Nanobody side-chain chemistry at a helical site on a TetR family regulator

The site on this bacterial TetR family transcriptional regulator posed a problem of mixed chemistry. Its mostly helical surface set aliphatic side chains among carboxylates and amides, so a binder had to cover hydrocarbon without stranding polar groups away from water. None of these nanobodies was made or assayed; all structures and binding effects are predictions.

Target sequence: MGVLADTARTRLQQAAVDLFGERGFDSTTAAEIAARAGVTERTFFRHFADKREVLFDGQAVLLEALLAAIDDIPPDAPPLGTLFRAFRSVCPLLDANRPFSEPRQAVISATPALQERELAKTAALAAALAQALRARGVPDDRAAFAAQIGMAVFAHVTVDWLEKSEPGLTDRLDRAEQDLKTLL

Starting nanobody: QVQLVESGGGLVQAGGSLRLSCAASGFTGFPNAMGWYRQAPGKEREFVAAINVQFGTTYYADSVKGRFTISRDNAKNTVYLQMNSLKPEDTAVYYCAVRVISTGGLLRLIDYWGQGTQVTVSS

The two are predicted to dock like this:
């Protein structure tokens, strides 16, 4: 017995990105997003608390993928190097999702309230990575420091990649890790 | 269409061995994990074993550790369960499961299940 994929959520997300790009975030309502996606407004709110959250509900899956990568790395590996290996491991996933992520990023970059939400989500992800490093025996201060640096670099590289076609994301991460080493 | 095709089930005497296989095809996105669950009559479906697709890390239920081995053919999206030292309490329908990270929107985990294959261990 198989489980069919639920596409209503995906249709809502795509509709939201399209409408926000066409009319702006403030000028678009949840009802309009629902209509474009071919569902009711009630269905929209079953999936998302508000129109803003339609753009931010994927971080738990990304975190799960990063944690799986960290779990595969020897526990005595350097904390920041561990995070860069994890970031590289999700590059194929991020590449495949670029057609959605690129227009999503453009909407966020144009909308101050969404930028603030993106920063909060980035901070939450950094905190989760710090906890993962602590669970591996990394001292509290070093775990927080490595996670904050790693996540800041990853976020910057990803945004720059989505705004510019080349070089690819893996190359950007490799260059950023090397640059970080030379700054020390 | 997503398809999970299990094979290798059957009747075996206690102490014997079976090898289950599951070929997965037709999904879009990234396979994240593959594994096996089982359901005995009158019981809830329970976890048996799983393997992380990218890293090969394996996980086992306590009741099968040391007796069962999960492995994977990366090139073919096929997962195997080698079952040794089988006991009557291993009798169940064994289901293949694949967890996929879906793309095309915000990332999402989707679980797919096979139809199941019967394993019967006689005394």
């Amino acid at each position: 017995m198989g489980v069919l994929a639920d596409t209503a959520r995906t249709r809502l997300q795509q509709a939201a990105v399209d409408l926000f790009g066409e009319r702006g975030f403030d000028s678009t309502t949840a009802a309009e997003i629902a209509a474009r996606a071919g569902v009711t407004e009630r269905t929209f709110f079953r999936h998302f608390a508000d129109k803003r959250e339609v753009l931010f509900d994927g971080q738990a899956v990304l975190l799960e993928a990063l944690l799986a990568a960290i779990d595969d790395i020897p526990p005595d590996a350097p904390p920041l190097g561990t995070l860069f290996r994890a970031f590289r491991s999700v590059c194929p996933l991020l590449d495949a999702n670029r057609p959605f992520s690129e227009p999503r990023q453009a909407v966020i970059s144009a909308t101050p309230a969404l930028q603030e939400r993106e920063l909060a989500k980035t901070a939450a992800l950094a905190a989760a990575l710090a906890q993962a490093l602590r669970a591996r025996g990394v001292p509290d201060d070093r775990a927080a420091f490595a996670a904050q640096i790693g996540m800041a670099v990853f976020a910057h590289v990803t945004v720059d990649w989505l705004e510019k076609s080349e070089p690819g994301l893996t190359d950007r991460l490799d260059r950023a890790e090397q640059d970080l080493k030379t700054l020390l | 269409q997503v398809q999970l095709v299990e094979s290798g089930g059957g009747l075996v005497q206690a102490g014997g061995s079976l090898r289950l296989s599951c070929a997965a095809s037709g999904f879009t996105g990234f396979p994240n994990a593959m594994g096996w669950y089982r359901q005995a009559p009158g019981k809830e479906r329970e976890f048996v074993a799983a393997i992380n697709v990218q890293f090969g890390t394996t996980y086992y239920a306590d009741s099968v550790k040391g007796r069962f081995t999960i492995s994977r053919d990366n090139a073919k999206n096929t997962v195997y369960l080698q079952m040794n030292s089988l006991k009557p309490e291993d009798t169940a329908v064994y289901y293949c499961a694949v967890r996929v990270i879906s793309t095309g929107g915000l990332l999402r985990l989707i679980d797919y299940w096979g139809q199941g294959t019967q394993v019967t261990v006689s005394s």

Residues are numbered sequentially along each chain, not by an antibody scheme. In the starting model, CDR3 lay across target Val61, Leu93 and Asn97, CDR1 met target Pro92, Leu93 and Ala96, and CDR2 reached target Ala68, Ala69, Asp72 and Ser89. Every change was made in the nanobody, and each design was built from and compared with the incumbent, the best design up to then.

1. Thr57Val, in CDR2, was predicted to bind more weakly and was dropped. The threonine had only grazed target Asp72, yet with valine the complex could not be modelled reliably. Valine replaces a hydroxyl with a methyl, which may have suited this acidic edge less well, although so faint a contact is a thin explanation.

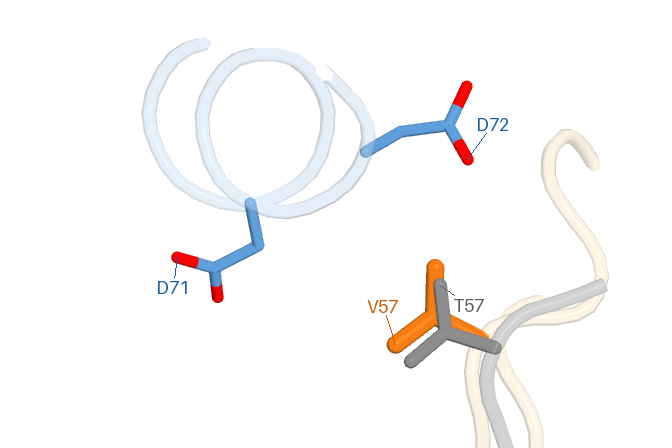
Thr57Val near target Asp71 and Asp72, with the old side chain in gray, the new one in orange and target residues in blue. The close-ups each come from a single predicted structure, whose polar contacts are dashed; only those that persist from model to model count as bonds in the text.

2. With Tyr112Arg, in CDR3, predicted affinity was much lower, and the starting nanobody remained the incumbent. The tyrosine had made no persistent contact with the target, and the arginine variant had no dependable placement. The contacts did not explain the loss; possibly the ring supported the conformation of CDR3.

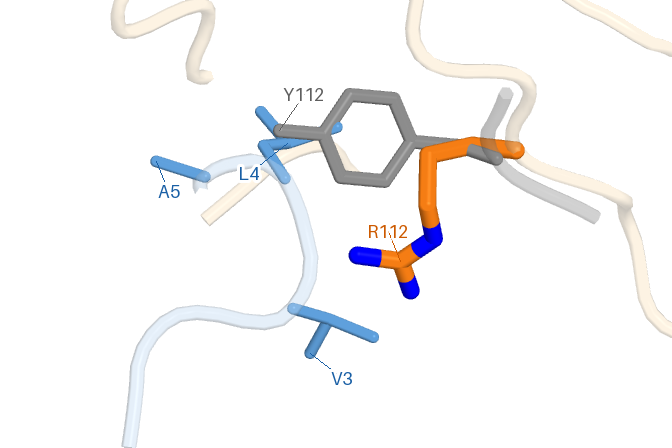
Tyr112Arg, shown with target Val3, Leu4 and Ala5.

3. Ala33Arg/Thr103Val/Gly104Met/Leu106Pro was predicted to bind much more tightly and became the incumbent. In CDR3, Val103 kept the threonine's contact with target Asn97, added target Ala96 and made a backbone hydrogen bond to Asn97, while Met104 gave up the glycine's bond to that residue. Pro106 rested against target Thr10, Gln13 and Phe100, losing the leucine's backbone bond to Gln13 and its reach to target Leu55, Phe56 and Asp57. Position 33, in CDR1, had no steady partner before or immediately after the change. Elsewhere, target Glu64 gained a salt bridge from binder Arg99 and a contact from binder Leu109. Proline may have stiffened the loop in a useful shape, but no single change could be given the credit.

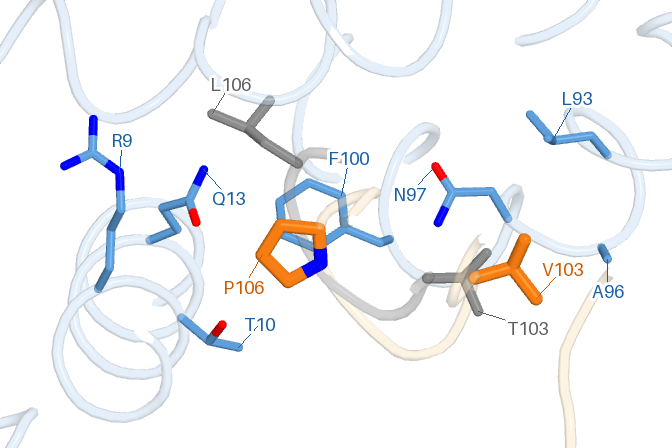
Leu106Pro and Thr103Val among target Thr10, Gln13, Ala96, Asn97 and Phe100.

4. Ile101Trp gave a much lower predicted affinity and was discarded. The CDR3 isoleucine had nestled against target Val61 and Leu93, whereas tryptophan left the binding mode unresolved. An indole is also hydrophobic, but it was probably too bulky for the space beside those side chains.

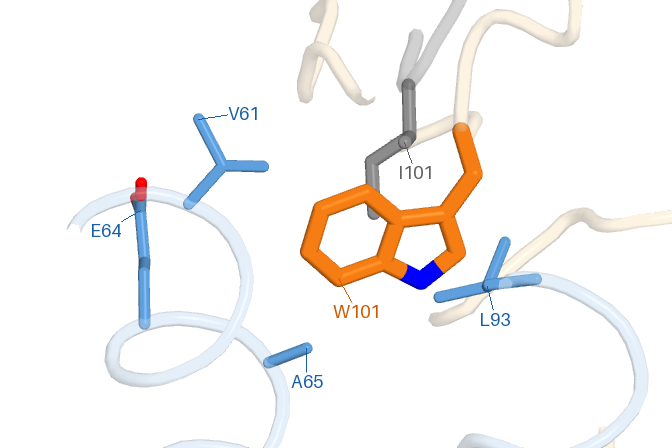
Ile101Trp with target Val61, Glu64, Ala65 and Leu93.

5. The Leu107Ser design was predicted to bind far more weakly, so leucine stayed. It had touched target Val61, Leu93 and Asn97, sharing a hydrophobic patch with binder Ile101. With serine, no trustworthy complex emerged, presumably because a short polar side chain could not cover that patch.

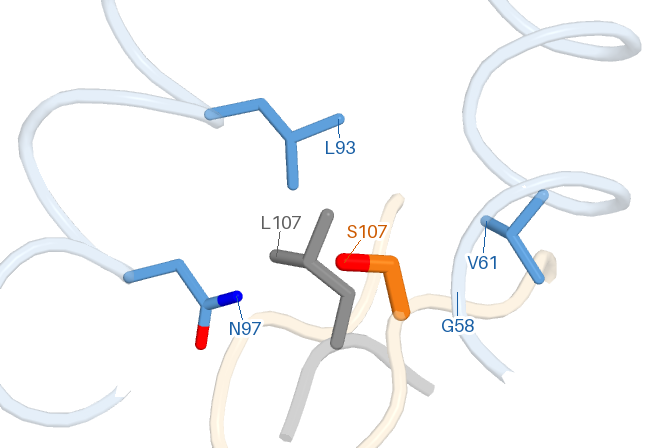
Leu107Ser with target Gly58, Val61, Leu93 and Asn97.

6. For Tyr59His/Arg99His/Gly105Trp/Pro106Thr, predicted affinity was much lower, and the incumbent stood. Binder Tyr59 had hydrogen-bonded to target Asp71, Arg99 had paired with target Glu64, the Gly105 backbone had bonded to target Asn97, and Pro106 had met target Thr10, Gln13 and Phe100. The variant could not be placed with any certainty. Histidine, shorter and mostly neutral, would struggle to replace either polar contact, and tryptophan might have crowded the loop, but these effects could not be separated.

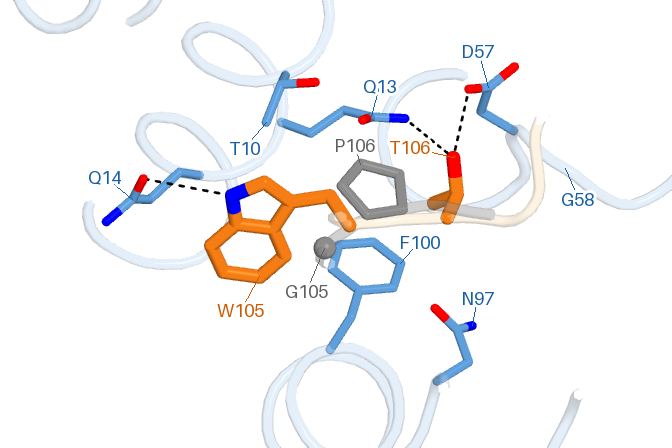
Gly105Trp and Pro106Thr near target Thr10, Gln13, Asn97 and Phe100.

7. Leu109Phe was predicted to bind more tightly and was carried forward. This CDR3 position lay against target Val61 and Glu64 both before and after, while binder Pro106 lost touch with target Thr10. Since the partners at 109 were unchanged, the broader ring may simply have covered the valine and the glutamate's methylenes more fully.

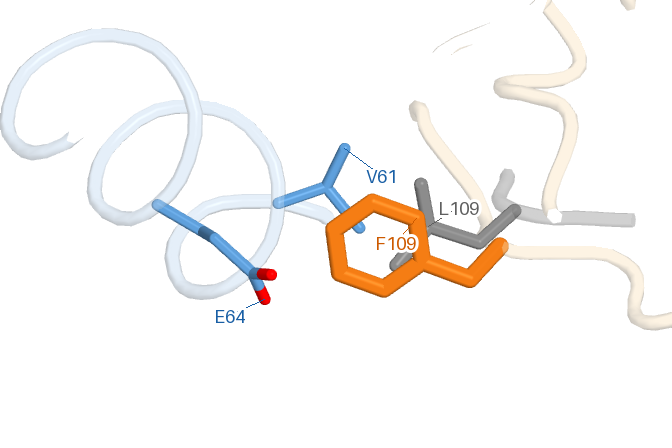
Leu109Phe beside target Val61 and Glu64.

8. Predicted affinity was higher with Asn32Phe, which joined the incumbent. The CDR1 asparagine had only brushed target Glu64; phenylalanine spread over Glu64, Ala65 and Ala68. Alanines leave a low, nonpolar stretch on a helix, and burying it beneath a flat ring plausibly accounted for the gain.

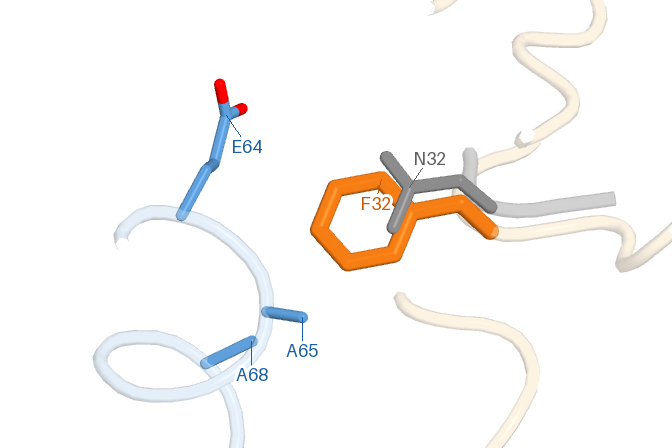
Asn32Phe beside target Glu64, Ala65 and Ala68.

9. Asn52Val left predicted affinity about the same and was not adopted. Both side chains at this CDR2 position made only glancing contact with target Ala68. The added hydrophobicity apparently bought little where there was so little surface to bury.

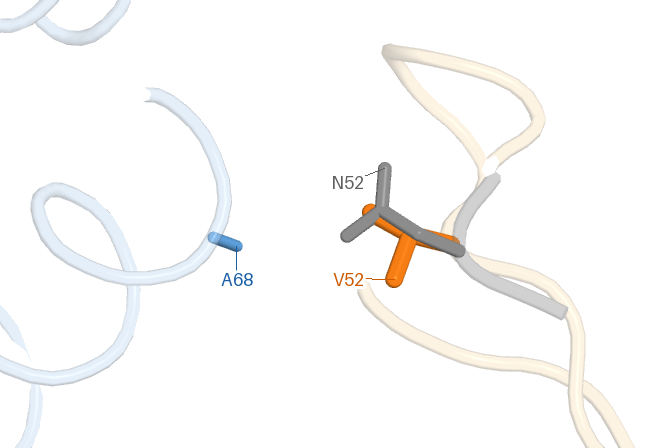
Asn52Val near target Ala68.

10. Phe30Tyr/Tyr59Arg/Val103Ala/Leu107Arg was predicted to bind much more weakly and was set aside. The nanobody shifted on the target. Its Tyr30 kept target Pro92 but lost Leu93 and Ala96, Arg59 lacked the bond to target Asp71, and Ala103 left target Ala96 and Asn97, only skimming Leu93. Binder Arg107 met target Ala60 instead of Val61, Leu62, Leu93 and Asn97, and binder Phe32 slid off target Glu64 and Ala65. Binder Arg33, by now paired with Glu64 in the incumbent, switched to target Asp72, which binder Asn52 also touched and hydrogen-bonded. A charge on the hydrophobic patch could have driven the shift, though it was not tested alone.

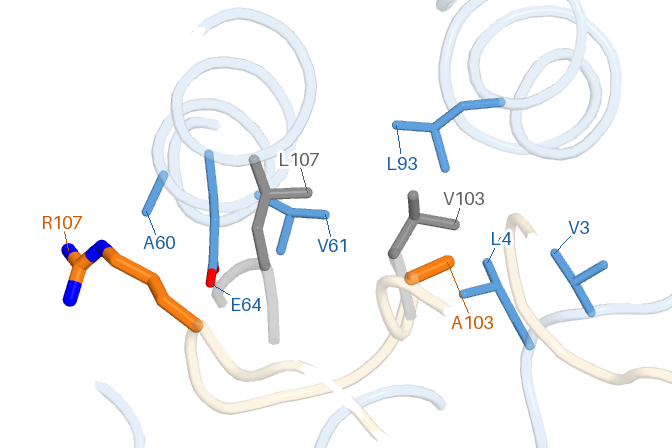
Leu107Arg and Val103Ala, with the old binder superposed on the new pose, near target Ala60, Val61, Glu64 and Leu93.

11. With Thr57Arg, predicted affinity was essentially unchanged, and threonine was retained. Where threonine had scarcely reached target Asp72, arginine lay against target Asp71 and hydrogen-bonded to its backbone. The cost of ordering a long side chain may have cancelled that benefit. Together with the valine result, this suggested a position more comfortable with polar residues.

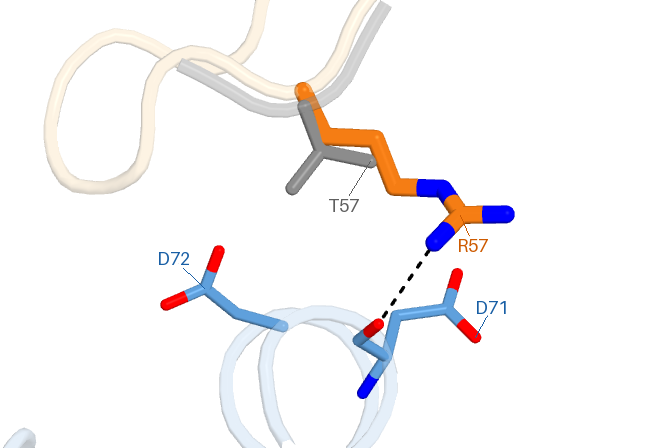
Thr57Arg near target Asp71 and Asp72.

12. Arg33Lys/Val103Thr/Pro106Leu/Phe109Leu had a much lower predicted affinity and was rejected. Binder Lys33 lost the salt bridge to target Glu64, and Leu109 kept target Val61 but no longer touched Glu64. Binder Thr103 preserved the valine's contacts, while Leu106 regained its backbone bond to target Gln13 and reached target Leu55 and Phe56. Binder Arg108 paired with target Asp6 but also pressed against the like-charged target Arg9. Releasing Glu64 or loosening the loop may have outweighed the added contacts, though no one change could be blamed.

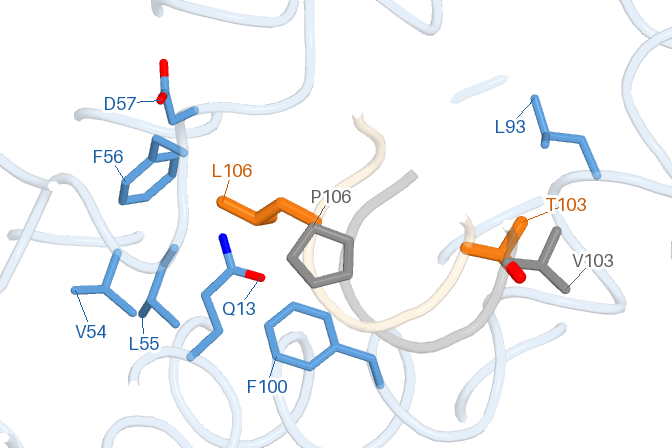
Pro106Leu and Val103Thr with target Gln13, Leu55, Phe56, Asp57, Leu93 and Phe100.

13. The Phe32Ser/Arg33Lys/Phe55Ile/Ile101Glu design was predicted to bind far more weakly and went no further. No reliable arrangement replaced the incumbent's, in which Phe32 and Arg33 engaged the target helix around Glu64, Phe55 covered target Ala68, Ala69, Asp72 and Ser89, and Ile101 met target Val61 and Leu93. Removing the rings and bringing a carboxylate to the hydrophobic patch were both plausible causes.

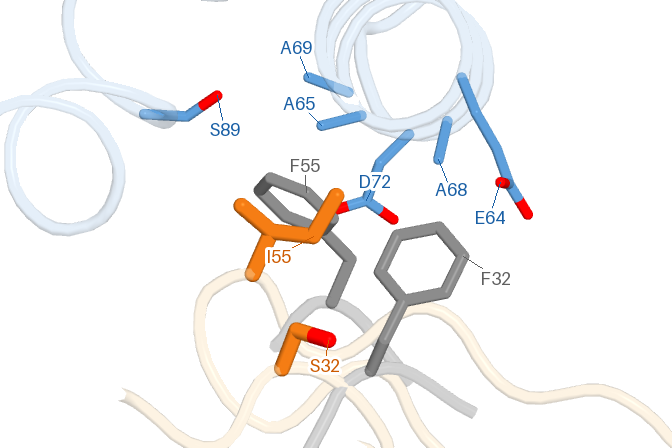
Phe55Ile and Phe32Ser with target Glu64, Ala65, Ala68, Ala69, Asp72 and Ser89.

14. Predicted affinity was much lower for Pro106Lys, so proline remained. Lysine kept the contacts that proline now made with target Gln13, Asp57 and Phe100, and added a backbone hydrogen bond to Gln13. It also brought its positive charge against target Arg104. Repulsion, perhaps compounded by the loss of proline's backbone restraint, was a likely cost.

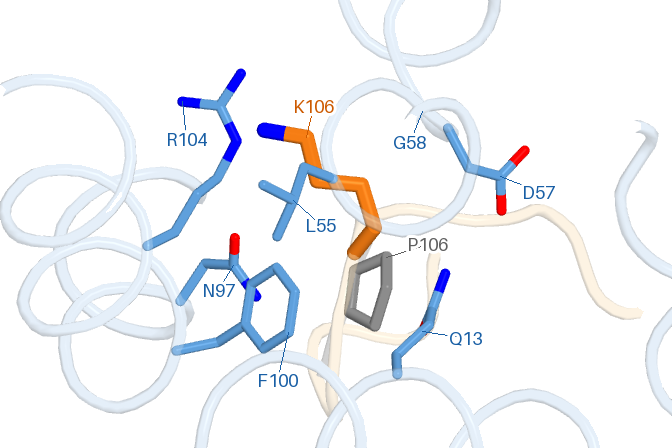
Pro106Lys among target Gln13, Asp57, Phe100 and Arg104.

15. Phe32Ala was predicted to bind more weakly, and phenylalanine was kept. Alanine retained none of the ring's contacts with target Glu64, Ala65 and Ala68. Elsewhere, binder Leu107 lost target Leu62, and binder Arg108 gained a salt bridge to target Asp6. As both alanine and asparagine fell short of phenylalanine, the ring's coverage seemed to matter more than merely removing an amide.

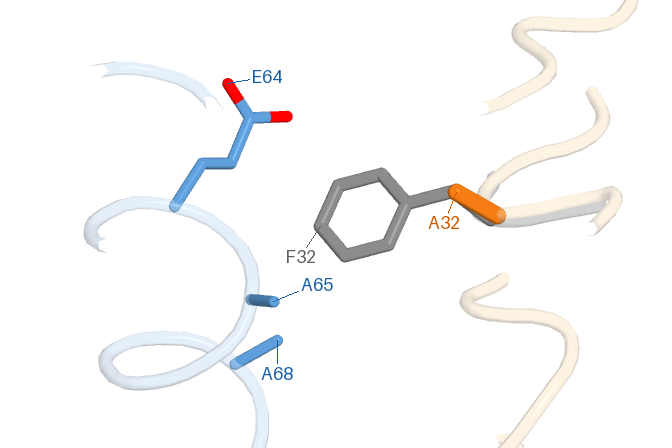
Phe32Ala beside target Glu64, Ala65 and Ala68.

The best overall was design 8, carrying Asn32Phe/Ala33Arg/Thr103Val/Gly104Met/Leu106Pro/Leu109Phe. It was predicted to bind much more tightly than the starting nanobody, and its interface was modelled with confidence.

Final nanobody: QVQLVESGGGLVQAGGSLRLSCAASGFTGFPFRMGWYRQAPGKEREFVAAINVQFGTTYYADSVKGRFTISRDNAKNTVYLQMNSLKPEDTAVYYCAVRVISVMGPLRFIDYWGQGTQVTVSS

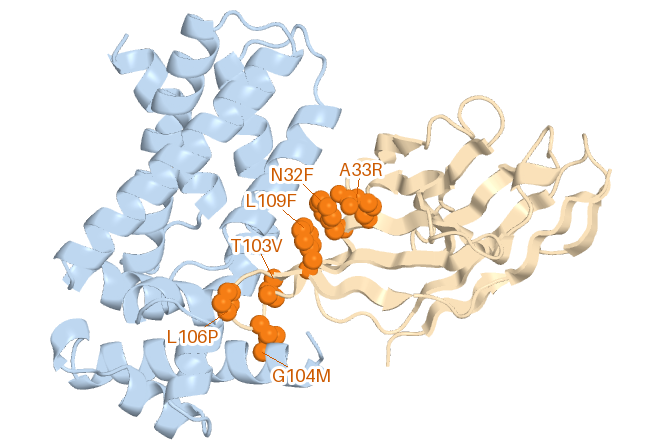
The final complex, with the target in pale blue, the nanobody in pale orange and side chains that differ from the start as orange spheres.

The predictions favored a binder with aliphatic Ile101 and Leu107 over target Val61 and Leu93, surrounded by phenylalanines at 30, 32, 55 and 109. The rings at 32 and 109 had the clearest support, each having raised predicted affinity alone. The favored polar contacts were salt bridges from binder Arg33 and Arg99 to target Glu64, and hydrogen bonds from binder Tyr59 to target Asp71, binder Gln54 to the target Ser89 backbone, and the binder Val103 and Gly105 backbones to target Asn97, although none was tested in isolation. Compact, uncharged Pro106 suited the space beside target Gln13 and Phe100. In the binder, the predictions disfavored tryptophan's bulk at 101, a small polar residue at 107, lysine at 106, a small side chain at 32, valine at 57 and arginine in place of Tyr112.